The target is a spermine/spermidine acetyltransferase from Fusobacterium, a type of enzyme that transfers acetyl groups to polyamines. Its binding site here was a mostly helical surface of tyrosines and isoleucines, bordered by charged residues.

Target sequence: MSESNQVITLREINEDNYDECIKLEVNEEQSAFVASNIYSIAQAYIYRETVKLFGIYAEEMLIGFVMLNMEKDKDEYWICRFMIDRNYQKRGYGKKAMKEIIDFFRKEKIRKINLSFEPENILAMKLYSACGFKETGEMDEDGEIIMEMRI

The starting design was a 65-residue minibinder with four helices: MSVEERLYDAIALYLRDPARFARELAAALPGLSEEEVRAVIDEIKRLARRLRDDPEFERRFRLRR

Here is the predicted structure of the unmutated complex.
């Protein structure tokens, strides 16, 4: 209840929060759908020209992690990784965090956001639909459902 | 560049010039300590070994999902 009034922010990952970011974990049943954060950080280096990483905070509590891929040359913008730590799930943080991520894209004047997820990930489907994402009717090469949101 | 080339280039850069590796990493993760930079390169090394051992890894590593 009191958590619903907390301010959600996106913050850079640095030496002060790196170890905490790496230790964030989803519930065991979700672990098959979400890459570890150290894996995502390595991806971010490999694709550093277009990738942005943020820790997700509720007030001063680190609660999650997001990785964005922003390919301006192709006008393609993706949420590649999004997770809320298992200790902060089922408190409304997922939807509030997604709203903050969408606002980040709006401030960058981006008009369309994409994401994908495995068809078996029903919780992701429900969350993204509740945030305003809609299926495109396409799947990616790994069989993941693609959703988009026009903003 | 392929995923393989990117991973090996990262490892080679770290071995040759770890300060430059850290500066290039700062584009995504500014202000990491030397220990944290080592953790990132250690993960890159693990991924390079996985690429060698798993022919499907390159497809899974690409960002467009």
């Amino acid at each position: 209840m009191s958590e619903s009034n907390q301010v959600i922010t996106l913050r850079e990952i640095n030496e002060d929060n790196y170890d905490e970011c790496i230790k964030l974990e989803v519930n065991e049943e979700q672990s098959a759908f979400v890459a570890s954060n150290i894996y995502s950080i390595a991806q971010a280096y490999i694709y550093r020209e277009t990738v942005k990483l943020f820790g997700i905070y509720a007030e001063e509590m680190l609660i999650g992690f997001v990785m964005l891929n922003m390919e301006k040359d192709k006008d393609e913008y993706w949420i590649c990784r999004f997770m809320i730590d298992r200790n902060y799930q089922k408190r409304g943080y997922g939807k509030k965090a997604m709203k903050e991520i969408i606002d980040f894209f709006r401030k960058e004047k981006i008009r369309k956001i994409n994401l994908s997820f495995e068809p078996e990930n029903i919780l992701a489907m429900k969350l993204y639909s509740a945030c305003g994402f809609k299926e495109t009717g396409e799947m990616d090469e790994d069989g993941e459902i693609i959703m988009e949101m026009r903003i | 560049m392929s995923v393989e080339e990117r991973l090996y280039d990262a490892i080679a850069l770290y071995l040759r010039d770890p300060a430059r590796f850290a500066r290039e990493l700062a584009a995504a993760l500014p202000g990491l300590s030397e220990e944290e930079v080592r953790a990132v390169i250690d993960e890159i090394k693990r991924l390079a070994r996985r690429l060698r051992d798993d022919p499907e890894f390159e497809r899974r590593f690409r960002l467009r999902r």

All structures and binding outcomes described here were computed rather than measured. At the start, the binder's first two helices lay against target Tyr45 and Ile46, its third ran from target Tyr18 to Tyr39, and its far end reached target Glu141 and Asp142. Each trial made one or more swaps in the binder and was compared with the running best.

Carrying Glu24Gln, the binder in the first trial was predicted to attach more firmly. The glutamate on helix 2 had made a hydrogen bond to target Tyr45 and a salt bridge to Arg48. Glutamine hydrogen-bonded to both and lay against both, suggesting that a neutral amide could serve this spot without a charge pair. The variant became the running best.

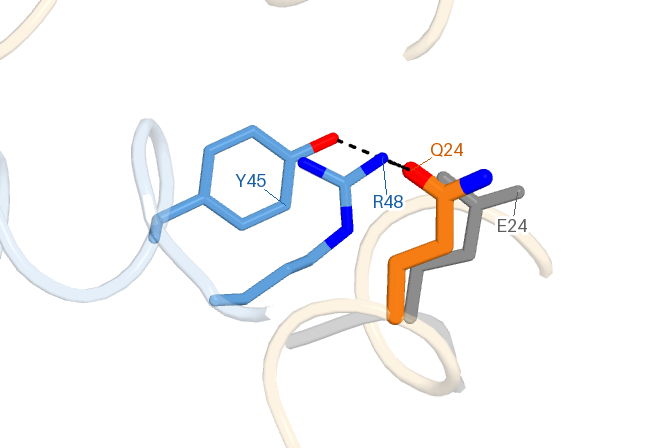
Glu24Gln beside target Tyr45 and Arg48, with the old side chain gray, the new one orange and target residues blue. The close-ups each come from a single predicted structure, whose polar contacts are dashed; the discussion ignores those that don't recur across predictions.

When Arg6Glu, Ala39Glu and Val40Ala were applied together, predicted binding weakened sharply, and no reliable complex emerged. Binder Arg6 had hydrogen-bonded to the backbone of target Ile46, Ala39 had touched target Tyr18, and Val40 had covered target Tyr18 and Ile41. Added negative charge and lost hydrophobic surface were both plausible causes. The set was dropped.

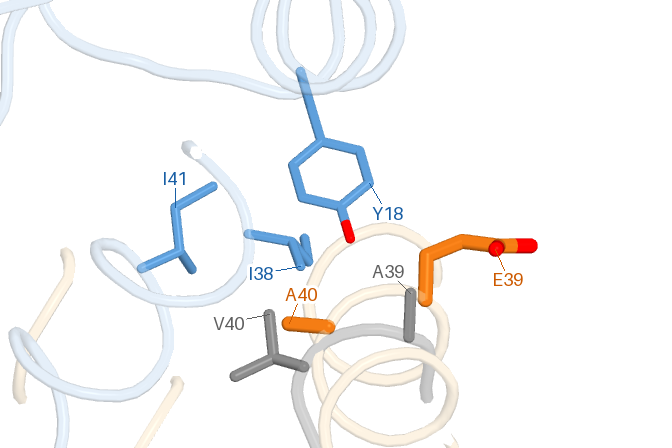
Val40Ala and Ala39Glu with target Tyr18, Ile38 and Ile41.

Per the model, Arg6His, Leu32Lys and Leu47Phe greatly impaired recognition of the target, leaving the binder's placement uncertain. Besides removing the arginine, they put a charge where leucine had met target Asn14 and Tyr18, and a bulky ring where another leucine had met target Tyr39. No single swap could be blamed, and none was kept.

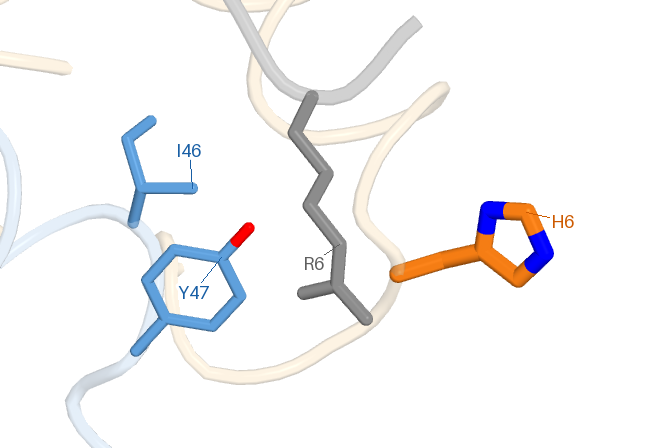
Arg6His with target Ile46 and Tyr47, the variant laid onto the earlier pose.

Given Leu29Phe, the model expected much poorer binding. The ring kept this loop position's contacts with target Ile13, Ile41 and Leu53 and added Ala44, so its own contacts did not explain the drop. Binder Val40 lost target Ile41, however, and binder Glu43 lost target Tyr39, hinting that the extra bulk disturbed helix 3. Leucine stayed.

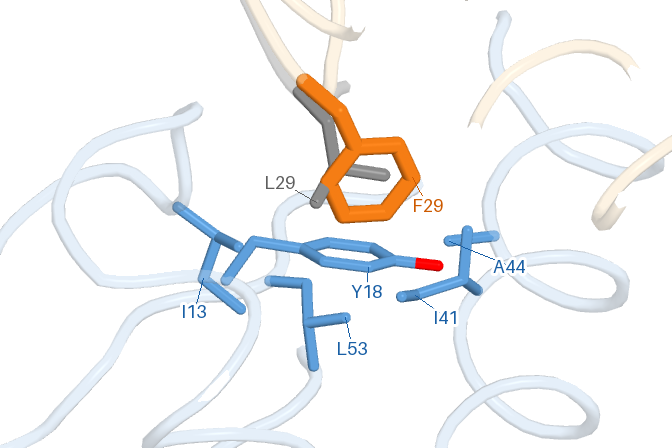
Leu29Phe among target Ile13, Tyr18, Ile41, Ala44 and Leu53.

Phe61Trp sent predicted affinity steeply down. The phenylalanine on helix 4 had nestled among target Tyr39, Gln43, Ile46 and Tyr47. Tryptophan kept the first two, along with the backbone hydrogen bond to Gln43, but let go of the others. The larger ring apparently fitted poorly in this version of the interface, and it was not adopted.

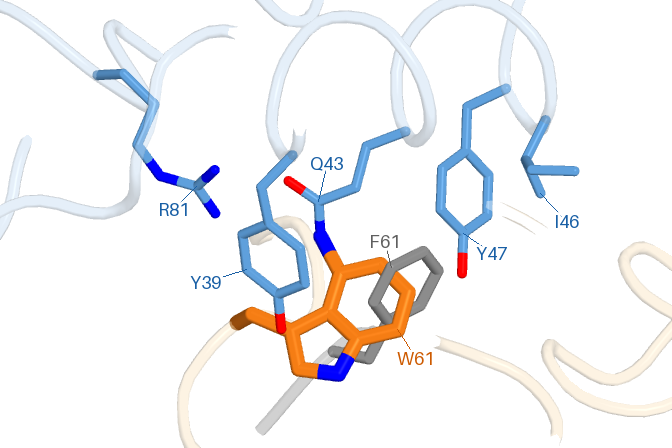
Phe61Trp with target Tyr39, Gln43, Ile46, Tyr47 and Arg81.

Carrying Ala10Val, Arg60Met and Leu63Tyr, the binder was predicted to hold far less firmly, with no dependable position on the target. Binder Ala10 had sat against target Tyr45, Arg60 had only grazed the surface, and Leu63 had met target Tyr47, Asn69 and Cys80. Crowding at position 10 or 63 was a possible cause. All three were discarded.

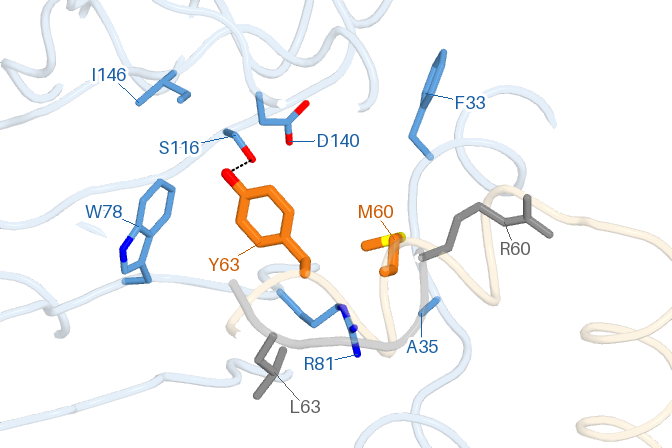
Leu63Tyr and Arg60Met with target residues including Phe33, Ala35, Trp78 and Arg81.

When Gln24Tyr was applied, modelled binding weakened greatly, and the complex could not be placed with confidence. Glutamine's flexible amide had hydrogen-bonded to target Tyr45 and Arg48. A large, rigid ring probably could not fit the same space and offer those bonds, so glutamine remained.

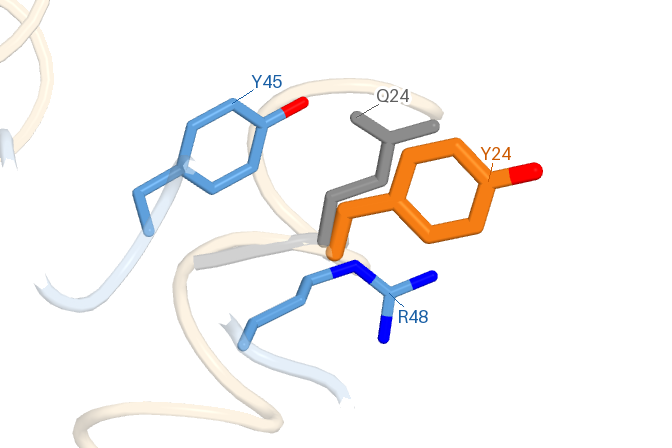
Gln24Tyr beside target Tyr45 and Arg48.

Per the model, Gln24Asn, Ala28Leu and Leu32Ile enhanced recognition. Asparagine kept the hydrogen bond to target Tyr45 but lost the one to Arg48. At position 28, where alanine had scarcely reached the target, leucine settled against target Ala44, Arg48 and Leu53. Isoleucine retained target Tyr18 and released Asn14, while binder Arg6 gained a salt bridge to target Glu49. Filling the gap at 28 was an appealing explanation, though no trial isolated it. All three swaps entered the running best.

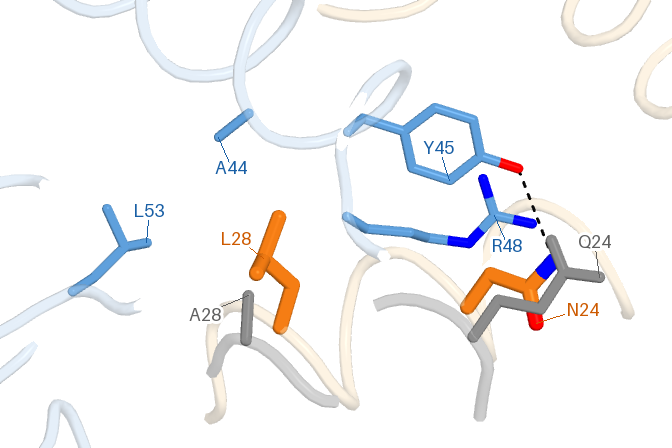
Gln24Asn and Ala28Leu with target Ala44, Tyr45, Arg48 and Leu53.

Given Arg6Thr, the model expected diminished binding. Threonine on helix 1 still touched target Ile46, but lost the hydrogen bond to its backbone, the contact with target Tyr47 and the salt bridge to Glu49. Arginine's reach and positive charge seemed to suit this edge of the site, and it was retained.

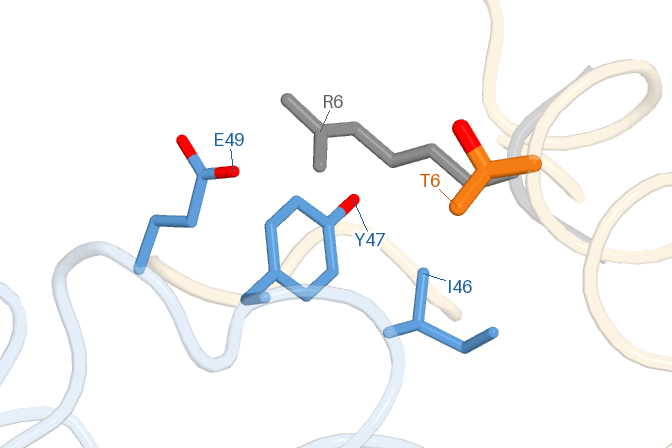
Arg6Thr with target Ile46, Tyr47 and Glu49.

With Leu25Gln, Pro30Gly and Phe57Leu, predicted affinity fell a long way, and no trustworthy pose was found. The original residues had rested on target Tyr45, Asn14 and Tyr39, respectively. A polar group in a hydrophobic contact, a floppier loop or a missing aromatic ring could each have contributed. The running best stood.

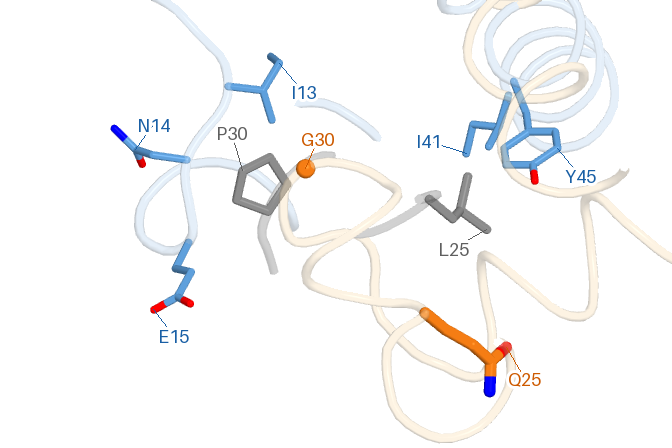
Pro30Gly and Leu25Gln, laid onto the earlier pose, with target Ile13, Asn14, Glu15, Ile41 and Tyr45.

Carrying Val3Ile, Leu7Asn and Phe21Trp, the binder was expected to attach much less firmly, and its orientation was unresolved. Binder Val3 had been peripheral, but Leu7 had lain against target Ile46 and Phe21 against target Tyr45. Making one of those contacts polar and the other bulkier may have spoiled the fit. None of the swaps went forward.

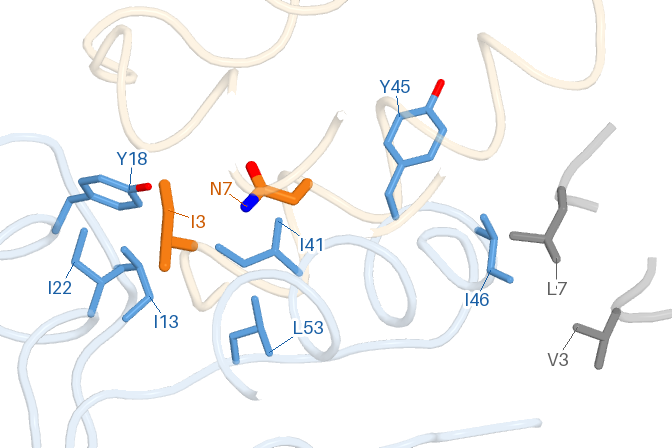
Leu7Asn and Val3Ile, laid onto the earlier pose, with target residues including Ile41, Tyr45 and Ile46.

When Glu36Arg was applied, predicted binding strengthened. This helix 3 glutamate had hydrogen-bonded to target Tyr18, but in the starting design it had also sat near the like charges of target Glu15 and Asp19. Arginine formed salt bridges with both while still leaning on Tyr18, and binder Ser33 gained a backbone hydrogen bond to target Glu15. Matching the acidic patch probably outweighed some packing lost by binder Leu28 and Leu29. This became the running best.

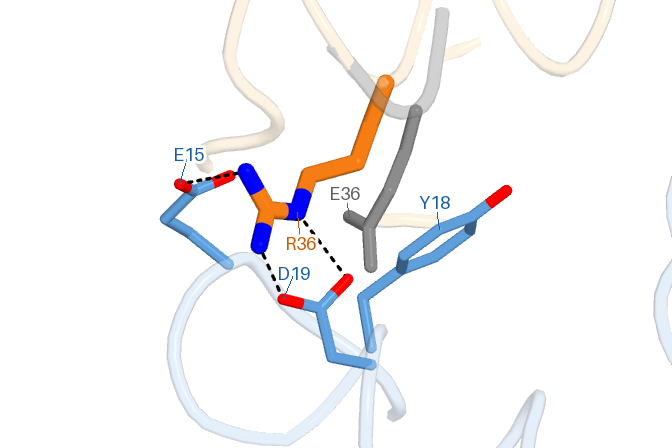
Glu36Arg with target Glu15, Tyr18 and Asp19, the old binder laid onto the new pose.

Per the model, Val40Ala on its own severely impaired recognition. Valine had pressed against target Ile41, whereas alanine merely brushed target Ile38. The binder shifted, and its Asn24 lost the hydrogen bond to target Tyr45. Valine's branched side chain appeared to help seat the whole binder, and it stayed.

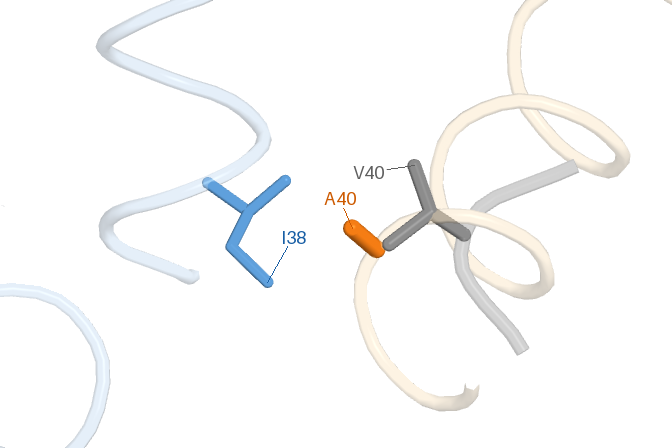
Val40Ala with target Ile38, the old binder laid onto the new pose.

Given Phe61Trp again, now on the updated running best, the model expected essentially unaltered binding. This time the ring left its packing against target Gln43 and Ile46 for Phe33, Val34 and Ala35, kept Tyr39, and the residue added a backbone hydrogen bond to target Arg81. The new contacts may have offset the losses, showing how a swap's effect can depend on the rest of the design. Phenylalanine was kept.

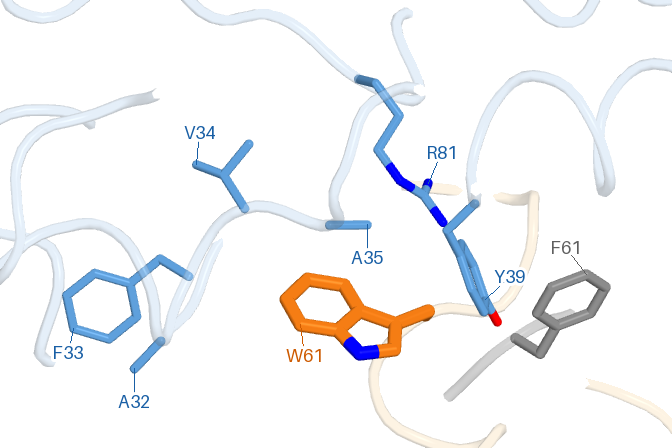
Phe61Trp with target Ala32, Phe33, Val34, Ala35, Tyr39 and Arg81, the old binder laid onto the new pose.

Asn24Glu left predicted affinity about level. Glutamate preserved the hydrogen bond to target Tyr45 and restored the salt bridge to Arg48. That charge pair seemed to add little, perhaps because charged groups must shed water to meet. Asparagine remained in the running best.

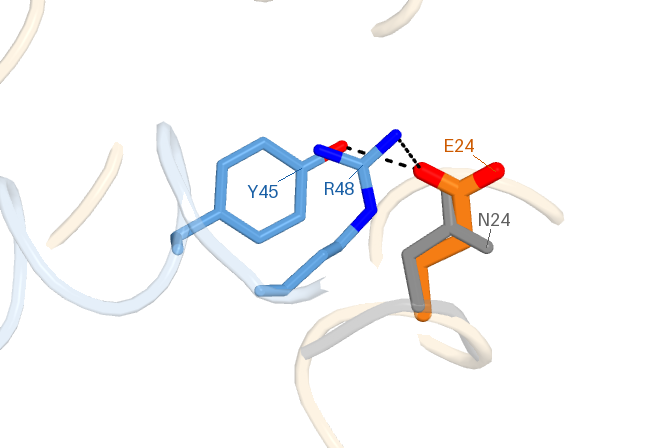
Asn24Glu beside target Tyr45 and Arg48.

Carrying Leu25Phe, the binder was predicted to attach less firmly. The new ring on helix 2 still touched target Tyr45, but binder Leu28 and Ile44 both lost contact with that tyrosine. Despite gains elsewhere, the bulkier residue may have displaced useful neighbors, and it was set aside.

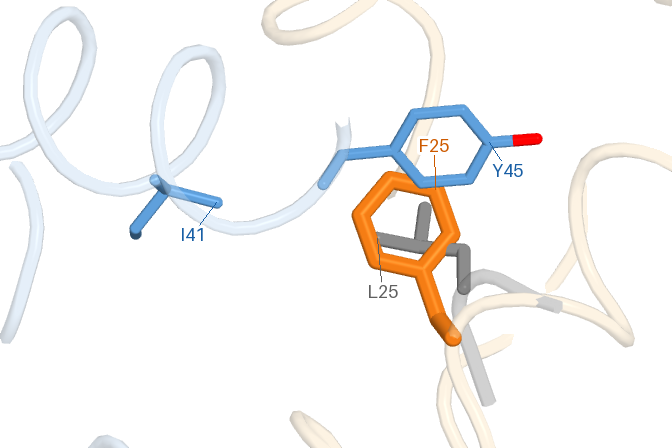
Leu25Phe with target Ile41 and Tyr45.

When Leu25Ala was applied, modelled binding weakened drastically, with no convincing arrangement of the two proteins. Alanine was probably too short to replace leucine against target Tyr45. Together with the phenylalanine result, this suggested a space suited to a medium-sized hydrophobic side chain. Leucine was retained.

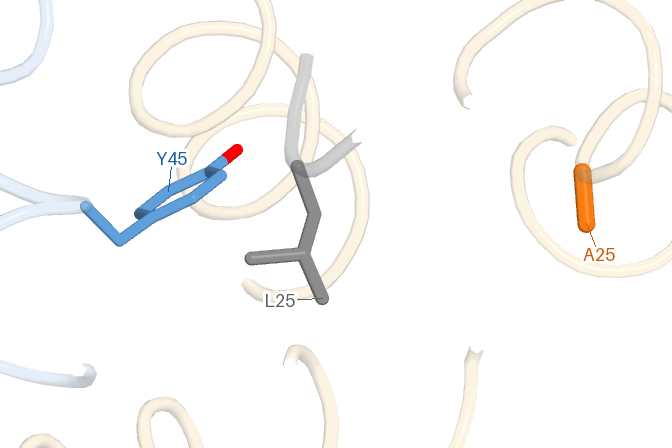
Leu25Ala with target Tyr45, the variant laid onto the earlier pose.

Per the model, Arg6Pro, Leu7Ala and Ala10Gly badly impaired recognition, and the binder had no clear placement. The swaps removed side chains that had engaged target Tyr45, Ile46, Tyr47 and Glu49. Proline and glycine also tend to destabilize helices, so helix 1 itself may have suffered. The set was rejected.

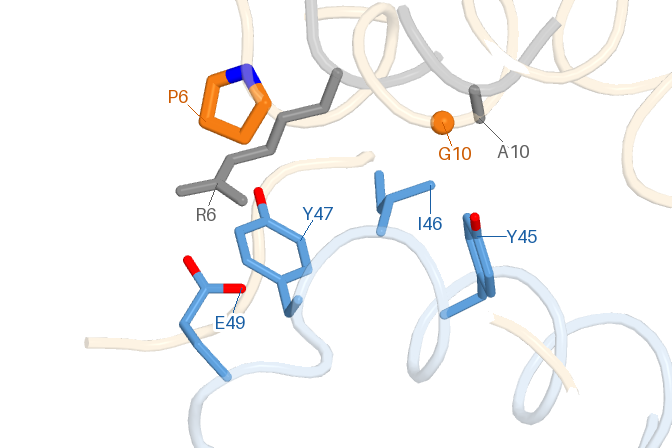
Arg6Pro and Ala10Gly, laid onto the earlier pose, with target Tyr45, Ile46, Tyr47 and Glu49.

The best design overall differed from the start by Glu24Asn, Ala28Leu, Leu32Ile and Glu36Arg. It was predicted to bind far better, with a confidently modelled interface.

Final sequence: MSVEERLYDAIALYLRDPARFARNLAALLPGISEERVRAVIDEIKRLARRLRDDPEFERRFRLRR

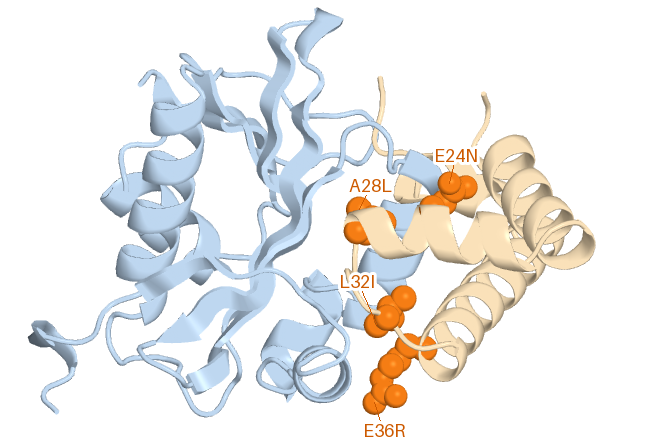
The final complex, with the target pale blue, the binder pale orange and side chains that differ from the start as orange spheres.

The predictions favored a binder that surrounded target Tyr45 and Ile46 with closely fitted hydrophobic residues: binder Leu7, Ala10, Phe21, Leu25, Leu28 and Ile44. Beside them, position 24 did best with a modest polar side chain able to hydrogen-bond to target Tyr45, and it needed no charge. Binder Leu29 and Ile32 covered target Tyr18, Val40 sat on target Ile41, and Leu47, Phe57 and Phe61 gathered around target Tyr39.

At the acidic rim, the predictions favored long, positive side chains, with binder Arg6 reaching target Glu49 and binder Arg36 bridging target Glu15 and Asp19. They argued against shortening position 6, placing an acid at 36, trimming 25 or 40 to alanine, or introducing aromatic rings at 24, 25 or 29. Tryptophan at 61 was at best neutral. Across the hydrophobic center, matching the size of each space appeared to matter more than adding bulk.